# Shaping a nanobody against a SnoaL-like protein

An arginine on a helix of the target, a SnoaL-like domain-containing protein from Pseudomonadota, marks this binding site. Other arginines lie close by, and the surface extends to the N-terminus and neighbouring strands. All structures and binding outcomes here come from computation, with nothing measured at the bench.

Target sequence: MQAADPLAVVQRFFRRAGTAQDVSEIAELVSEDVDWFVAGDLETVPWIGRKAGRAGAAQFYAQIREQLISERFEITTFVAQGERVLALGELASRVRRTGKLIESEFAFDFVVKNGLITRFRLFEDSFAVAAACA

Starting nanobody: QVQLVESGGGLVQAGGSLRLSCAASGRIDSTYDMGWFRQAPGKEREFVAVVEGHGTAEDYAHSVKGRFTISRDNAKNTVYLQMNSLKPEDTAVYYCAVWPLNGEVYTAFYWGQGTQVTVSS

Co-folded model of the target and the binder:
Amino acid sequence: MQAADPLAVVQRFFRRAGTAQDVSEIAELVSEDVDWFVAGDLETVPWIGRKAGRAGAAQFYAQIREQLISERFEITTFVAQGERVLALGELASRVRRTGKLIESEFAFDFVVKNGLITRFRLFEDSFAVAAACA
Amino acid sequence: QVQLVESGGGLVQAGGSLRLSCAASGRIDSTYDMGWFRQAPGKEREFVAVVEGHGTAEDYAHSVKGRFTISRDNAKNTVYLQMNSLKPEDTAVYYCAVWPLNGEVYTAFYWGQGTQVTVSS
Repeated sequence: MQAADPLAVVQRFFRRAGTAQDVSEIAELVSEDVDWFVAGDLETVPWIGRKAGRAGAAQFYAQIREQLISERFEITTFVAQGERVLALGELASRVRRTGKLIESEFAFDFVVKNGLITRFRLFEDSFAVAAACA
Repeated sequence: QVQLVESGGGLVQAGGSLRLSCAASGRIDSTYDMGWFRQAPGKEREFVAVVEGHGTAEDYAHSVKGRFTISRDNAKNTVYLQMNSLKPEDTAVYYCAVWPLNGEVYTAFYWGQGTQVTVSS
């Protein structure tokens, strides 16, 4: 058993993102010095941008749960090399305020050190995301 | 295509122990997580514990960590939940669940029919 296996940590992260009752449980898998960033239209899309520490990671998922209805979220491929893990897939999420649907392929890019996520990036169709929030 | 049969539920006094088991039939491989959810009357179904499909890593809901232990016999496609130091708030129908690592995270679980656990004060 590999207690700090980066792939296993990322898979656990996604399971907690989908099933945890409290977003703080998701954030427990993130280091306090995490490099967390999601690019896009920061004025239009409230949950993206830079987040600080475990509190920032928890806020990201709290905002997602508050503002979106997930209709589909499918990871089709994991690629792991050393401490780095990529998760590729596609999503469909409806924006509660506008009723508009975000459909996008995605790539999540993680670095995992000592059983904790130290780098988080989500790459997606930022135009589609901003348009759905407008 | 996957069928799950839970057993081991029952009535137990607070502070006691109970062991649940869940046998899976059909095609299950090492890519499936196996675990338990529970649902108390009037409450939503909640996660309890899982044995992850790759390796033998275990994960627990905060409310049961340190009291419950999950284990898995891959040769028998069976998952077990040892429940110690039981409290009345553990009273629920316990459901066995199997889900793929790469499928939809929020849906497409295979579920058992459930087994009742009642903890009397």

Residues are numbered sequentially along each chain, without an antibody numbering scheme. That arginine, the target's Arg15, initially forms salt bridges with the binder's Asp33, Glu52 and Asp59. Each round mutates the nanobody and compares it with the reference, the best design so far.

## Round 1: D59N

Taken alone, the D59N variant is predicted to bind less tightly than the reference. The binder's Asp59, in CDR2, forms salt bridges with the target's Arg15 and Arg16 and rests against Arg12. With asparagine, no reliable binding arrangement emerges. The amide is similar in size but neutral, suggesting that charge matters here. Asp59 stays.

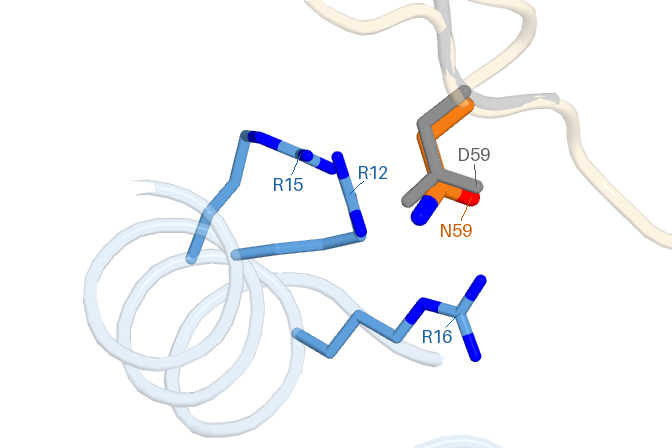
D59N, overlaid on the reference's pose near Arg12, Arg15 and Arg16, with the old side chain gray, the new one orange and target residues blue. Here and below, any dashes link polar atoms that lie close in one sampled model; the description keeps to bonds found in a majority of the models.

## Round 2: M34I

Engineered into the reference, M34I tightens predicted binding. Neither side chain at this CDR1 position keeps steady contact with the target. Elsewhere, the binder's His54 gains contact with the target's Ala8, and its Tyr106 with Ala17. The branched isoleucine may subtly reposition the loops, though the contacts do not establish a cause. M34I is carried forward.

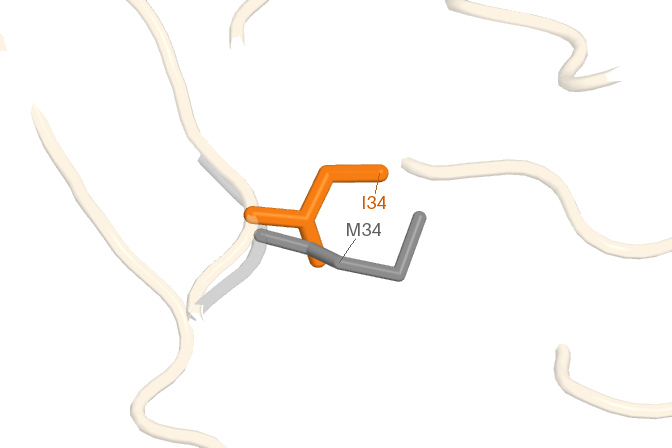
M34I, with no target residue near enough to draw.

## Round 3: D59Y

When D59Y is introduced, the modelled complex is far weaker. The salt bridges to the target's Arg15 and Arg16 are lost, and the binder cannot be placed with confidence. Tyrosine lacks the charge, as asparagine does, and its bulk may add a problem of fit. The reference stands.

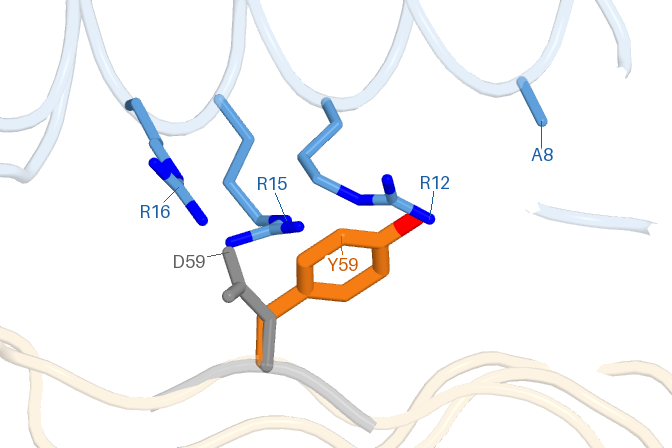
D59Y, overlaid on the reference's pose beside the target's Ala8, Arg12, Arg15 and Arg16.

## Round 4: G55T

With G55T, the binder's predicted hold tightens. Gly55 in CDR2 has no steady partner, whereas threonine lies against the target's Met1, Gln2 and Ala3. This new foothold on the N-terminus apparently outweighs a lost contact between the binder's Asp59 and the target's Arg12. Thr55 joins the reference.

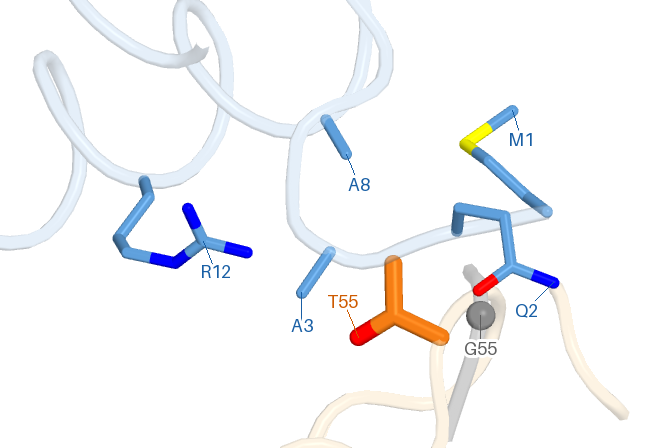
G55T near the target's Met1, Gln2, Ala3, Ala8 and Arg12.

## Round 5: L101V

The L101V variant is expected to bind more tightly than the reference. Both side chains at this CDR3 position touch the target's Gln11, and the binder's Val105 now also reaches the target's Thr19. A shorter hydrophobic side chain may let the loop settle more comfortably. Val101 is kept.

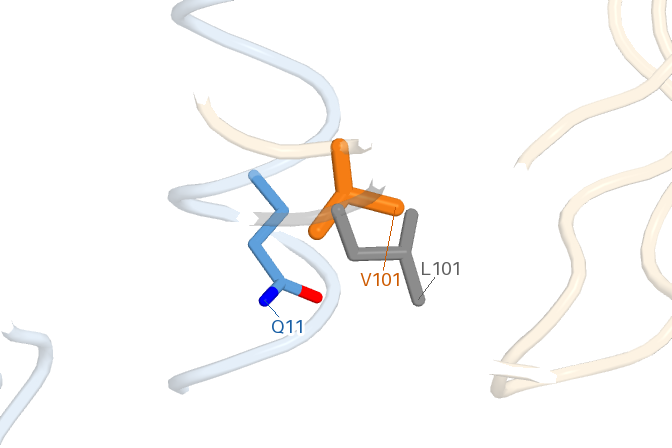
L101V beside the target's Gln11.

## Round 6: E52D

Placed in the reference, E52D greatly loosens predicted binding. Glu52 in CDR2 forms salt bridges with the target's Arg12 and Arg15, but the aspartate variant finds no convincing placement. The charge is unchanged and the side chain one methylene shorter, so reach is the likely problem. Glu52 stays.

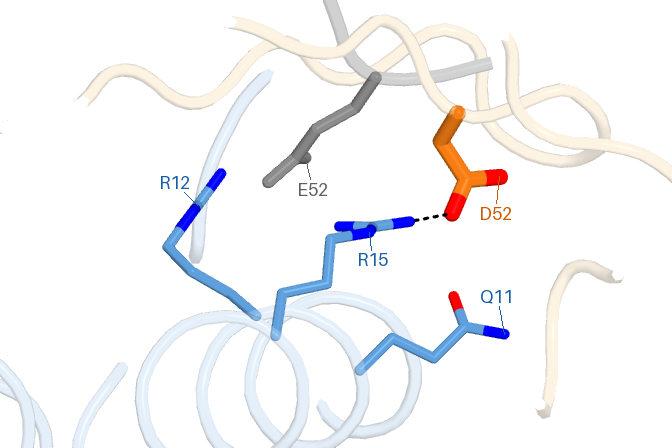
E52D near the target's Gln11, Arg12 and Arg15.

## Round 7: E104F

When E104F is introduced, the computed complex is about as tight as before. Glu104 in CDR3 lies along the target's Arg72 and Phe73, hydrogen bonding to the Phe73 backbone. Phenylalanine instead meets the target's Thr19, while the binder's Val105 shifts from Thr19 to Glu74. The exchanged contacts seem to balance, and the reference keeps Glu104.

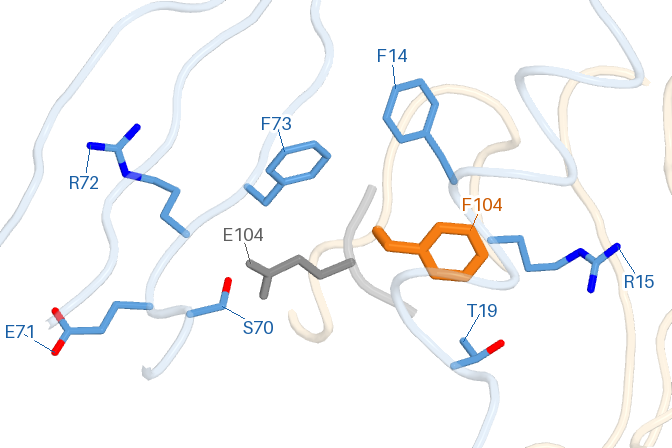
E104F among target residues including Thr19, Arg72 and Phe73.

## Round 8: D59G/Y106K

With D59G/Y106K, the predicted hold loosens sharply. In the reference, Asp59 pairs with the target's Arg15 and Arg16, while Tyr106 in CDR3 only grazes Gly18 and Thr19. The variant has no dependable docked arrangement. Losing the acid fits the earlier results at position 59, but a lysine near this positive surface could also contribute. Neither mutation is kept.

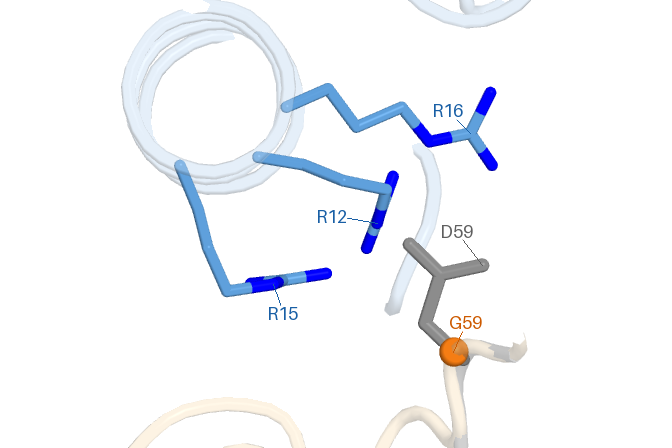
D59G, overlaid on the reference's pose near the target's Arg12, Arg15 and Arg16.

## Round 9: V50D

On its own, the V50D variant is predicted to bind far less tightly. Val50 in CDR2 sits against the target's Arg15, and with aspartate no credible complex forms. Although an acid beside arginine looks attractive, this one may be partly buried and crowded by the binder's existing carboxylates. The mutation is dropped.

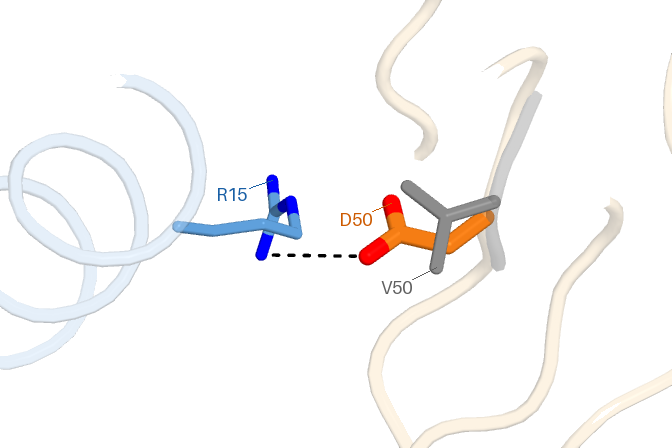
V50D next to the target's Arg15.

## Round 10: A57Y/N102I

Built into the reference, A57Y/N102I tightens predicted binding. In CDR2, tyrosine turns alanine's glancing contact with the target's Ala3 and Arg12 into close packing. In CDR3, isoleucine keeps asparagine's contact with the target's Phe78 and adds Ile75 and Thr76, while the binder's Gly103 gains a backbone hydrogen bond with Ile75.

There are costs: the binder's Glu46, His54 and Glu104 lose hydrogen bonds, and Glu104 approaches the target's like-charged Glu74. Better surface coverage probably compensates, though neither mutation can be credited alone. Both are carried forward.

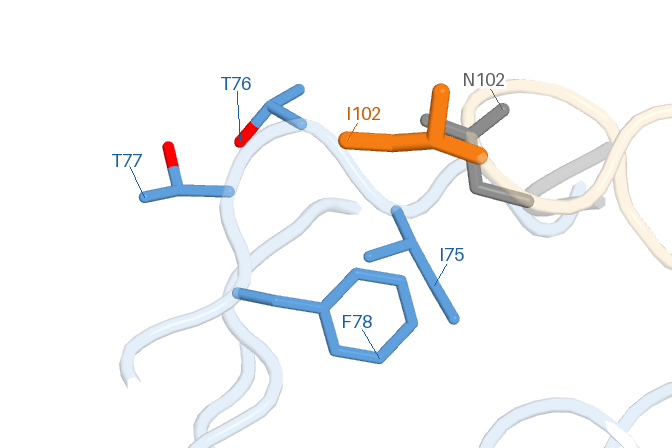
N102I beside the target's Ile75, Thr76, Thr77 and Phe78.

## Round 11: V50A/H54S/W99M

When V50A/H54S/W99M is introduced, the modelled complex is tighter. Ala50 only brushes the target's Arg15, where valine sat firmly. Ser54 in CDR2 keeps histidine's contact with the target's Met1 and adds a hydrogen bond between their backbones. Met99 in CDR3 retains tryptophan's contact with Arg15 but gives up Thr19.

Meanwhile, the binder's Phe37 gains contact with Thr19, and its Asp59 nestles against Arg15. Smaller side chains may allow a closer fit, but their contributions cannot be separated. All three enter the reference.

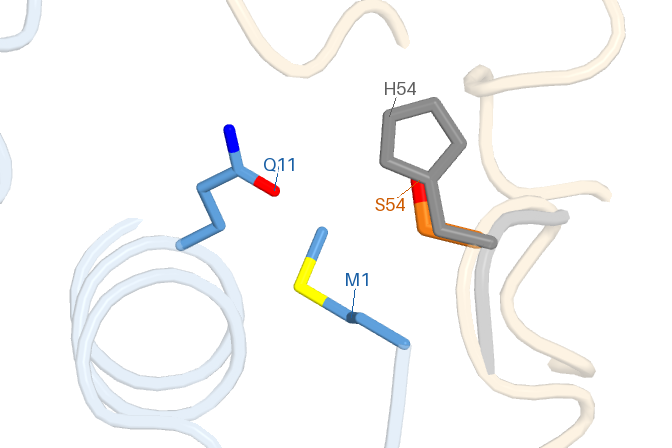
H54S near the target's Met1 and Gln11.

## Round 12: V101D

With V101D, the computed hold loosens. Valine rests on the target's Gln11, whereas aspartate merely skims Gln11 and Phe78. The binder's Val105 and Tyr106 find new partners, but its Met99, Ile102 and Tyr106 lose the target's Arg15, Ile75 and Ala17, respectively. A charge here seems to unsettle CDR3, so Val101 stays.

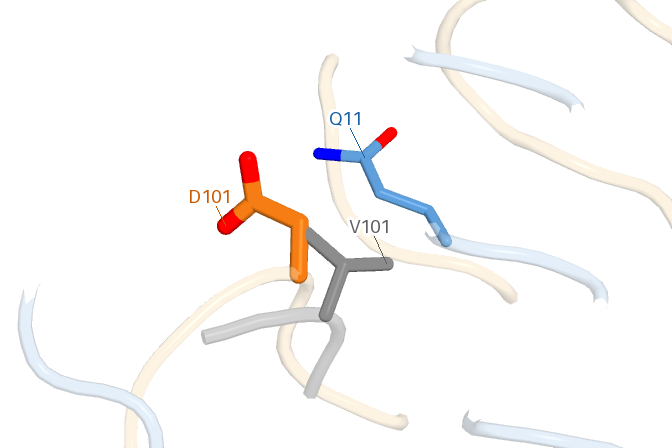
V101D beside the target's Gln11.

## Round 13: Y57F

The Y57F variant is expected to bind about as tightly as the reference. Phenylalanine covers the target's Ala3 and Arg12 just as tyrosine does, suggesting that the ring makes the contact and the hydroxyl adds little. The reference retains Tyr57.

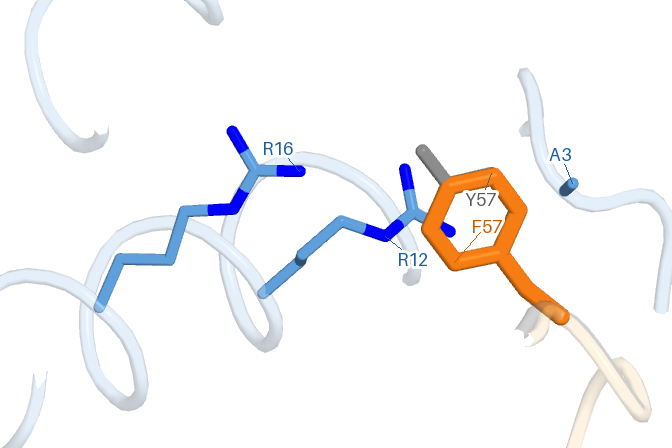
Y57F near the target's Ala3, Arg12 and Arg16.

## Round 14: G103T

Added to the reference, G103T loosens predicted binding. The backbone hydrogen bond with the target's Ile75 survives, and the binder's Glu104 even moves away from the target's Glu74, although its Tyr106 loses Ala17. These changes explain little; perhaps the loop needs a backbone shape that glycine adopts more easily. Gly103 stays.

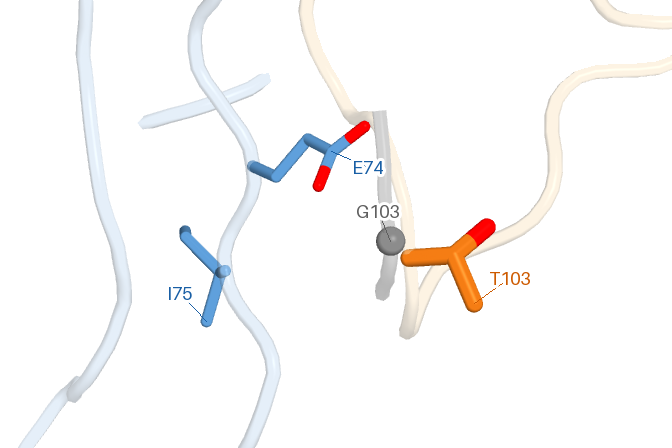
G103T beside the target's Glu74 and Ile75.

## Round 15: Y57D/V105F

When Y57D/V105F is introduced, the predicted complex is weaker. Asp57 loses the ring's contact with the target's Ala3 and scarcely reaches Arg12. In CDR3, Phe105 keeps valine's contacts with the target's Phe73 and Ile75, adding Phe14 and a backbone hydrogen bond to Phe73.

Other CDR2 residues gain contact with Arg12, but the binder's Ser54 loses its hydrogen bond to the target's Met1, and Thr55 lets go of Met1 and Gln2. That retreat may outweigh the gains, though neither mutation is tested alone. Both are dropped.

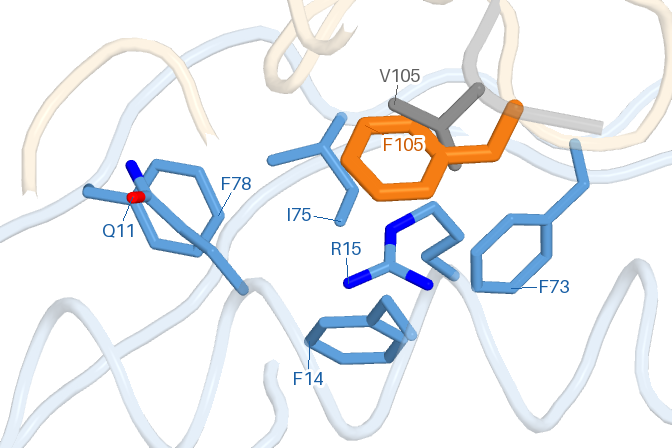
V105F among target residues including Phe14, Phe73 and Ile75.

## The final design

The best design is the reference from round 11, carrying M34I/V50A/H54S/G55T/A57Y/W99M/L101V/N102I. Its interface is modelled with confidence, and it is predicted to bind far better than the starting nanobody.

Final sequence: QVQLVESGGGLVQAGGSLRLSCAASGRIDSTYDIGWFRQAPGKEREFVAAVEGSTTYEDYAHSVKGRFTISRDNAKNTVYLQMNSLKPEDTAVYYCAVMPVIGEVYTAFYWGQGTQVTVSS

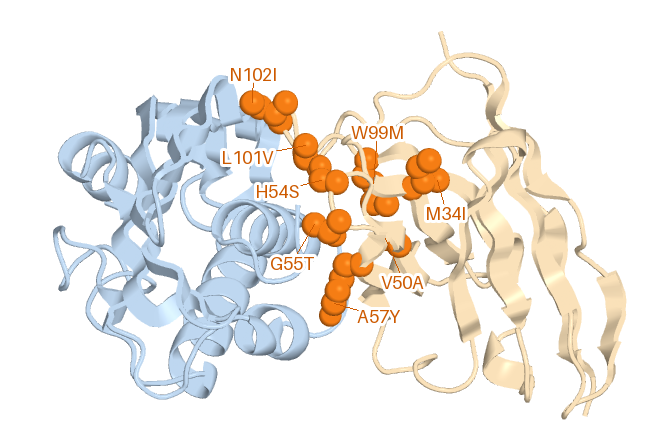
The final complex, with the target pale blue, the binder pale orange and side chains that differ from the start as orange spheres.

## What this target wants

The predictions favor acidic side chains facing the target's Arg12, Arg15 and Arg16. On the binder, that means aspartate at 59 and the longer glutamate at 52, alongside Asp33, whose role is untested by mutation.

Around this core, they favor close packing. Binder Thr55 and an aromatic ring at 57 cover the target's N-terminus, joined by Ser54. In CDR3, Val101 meets the target's Gln11, Ile102 reaches Ile75 and Phe78, and Gly103 pairs with the strand backbone. Ile34 appears to help indirectly, while position 104 accepts glutamate or phenylalanine.

The predictions disfavor neutralizing position 59, shortening Glu52 or replacing Gly103 with threonine. They also warn against adding acids indiscriminately: even on this arginine-rich site, positions 50 and 101 fare better with small hydrophobic side chains than with aspartate.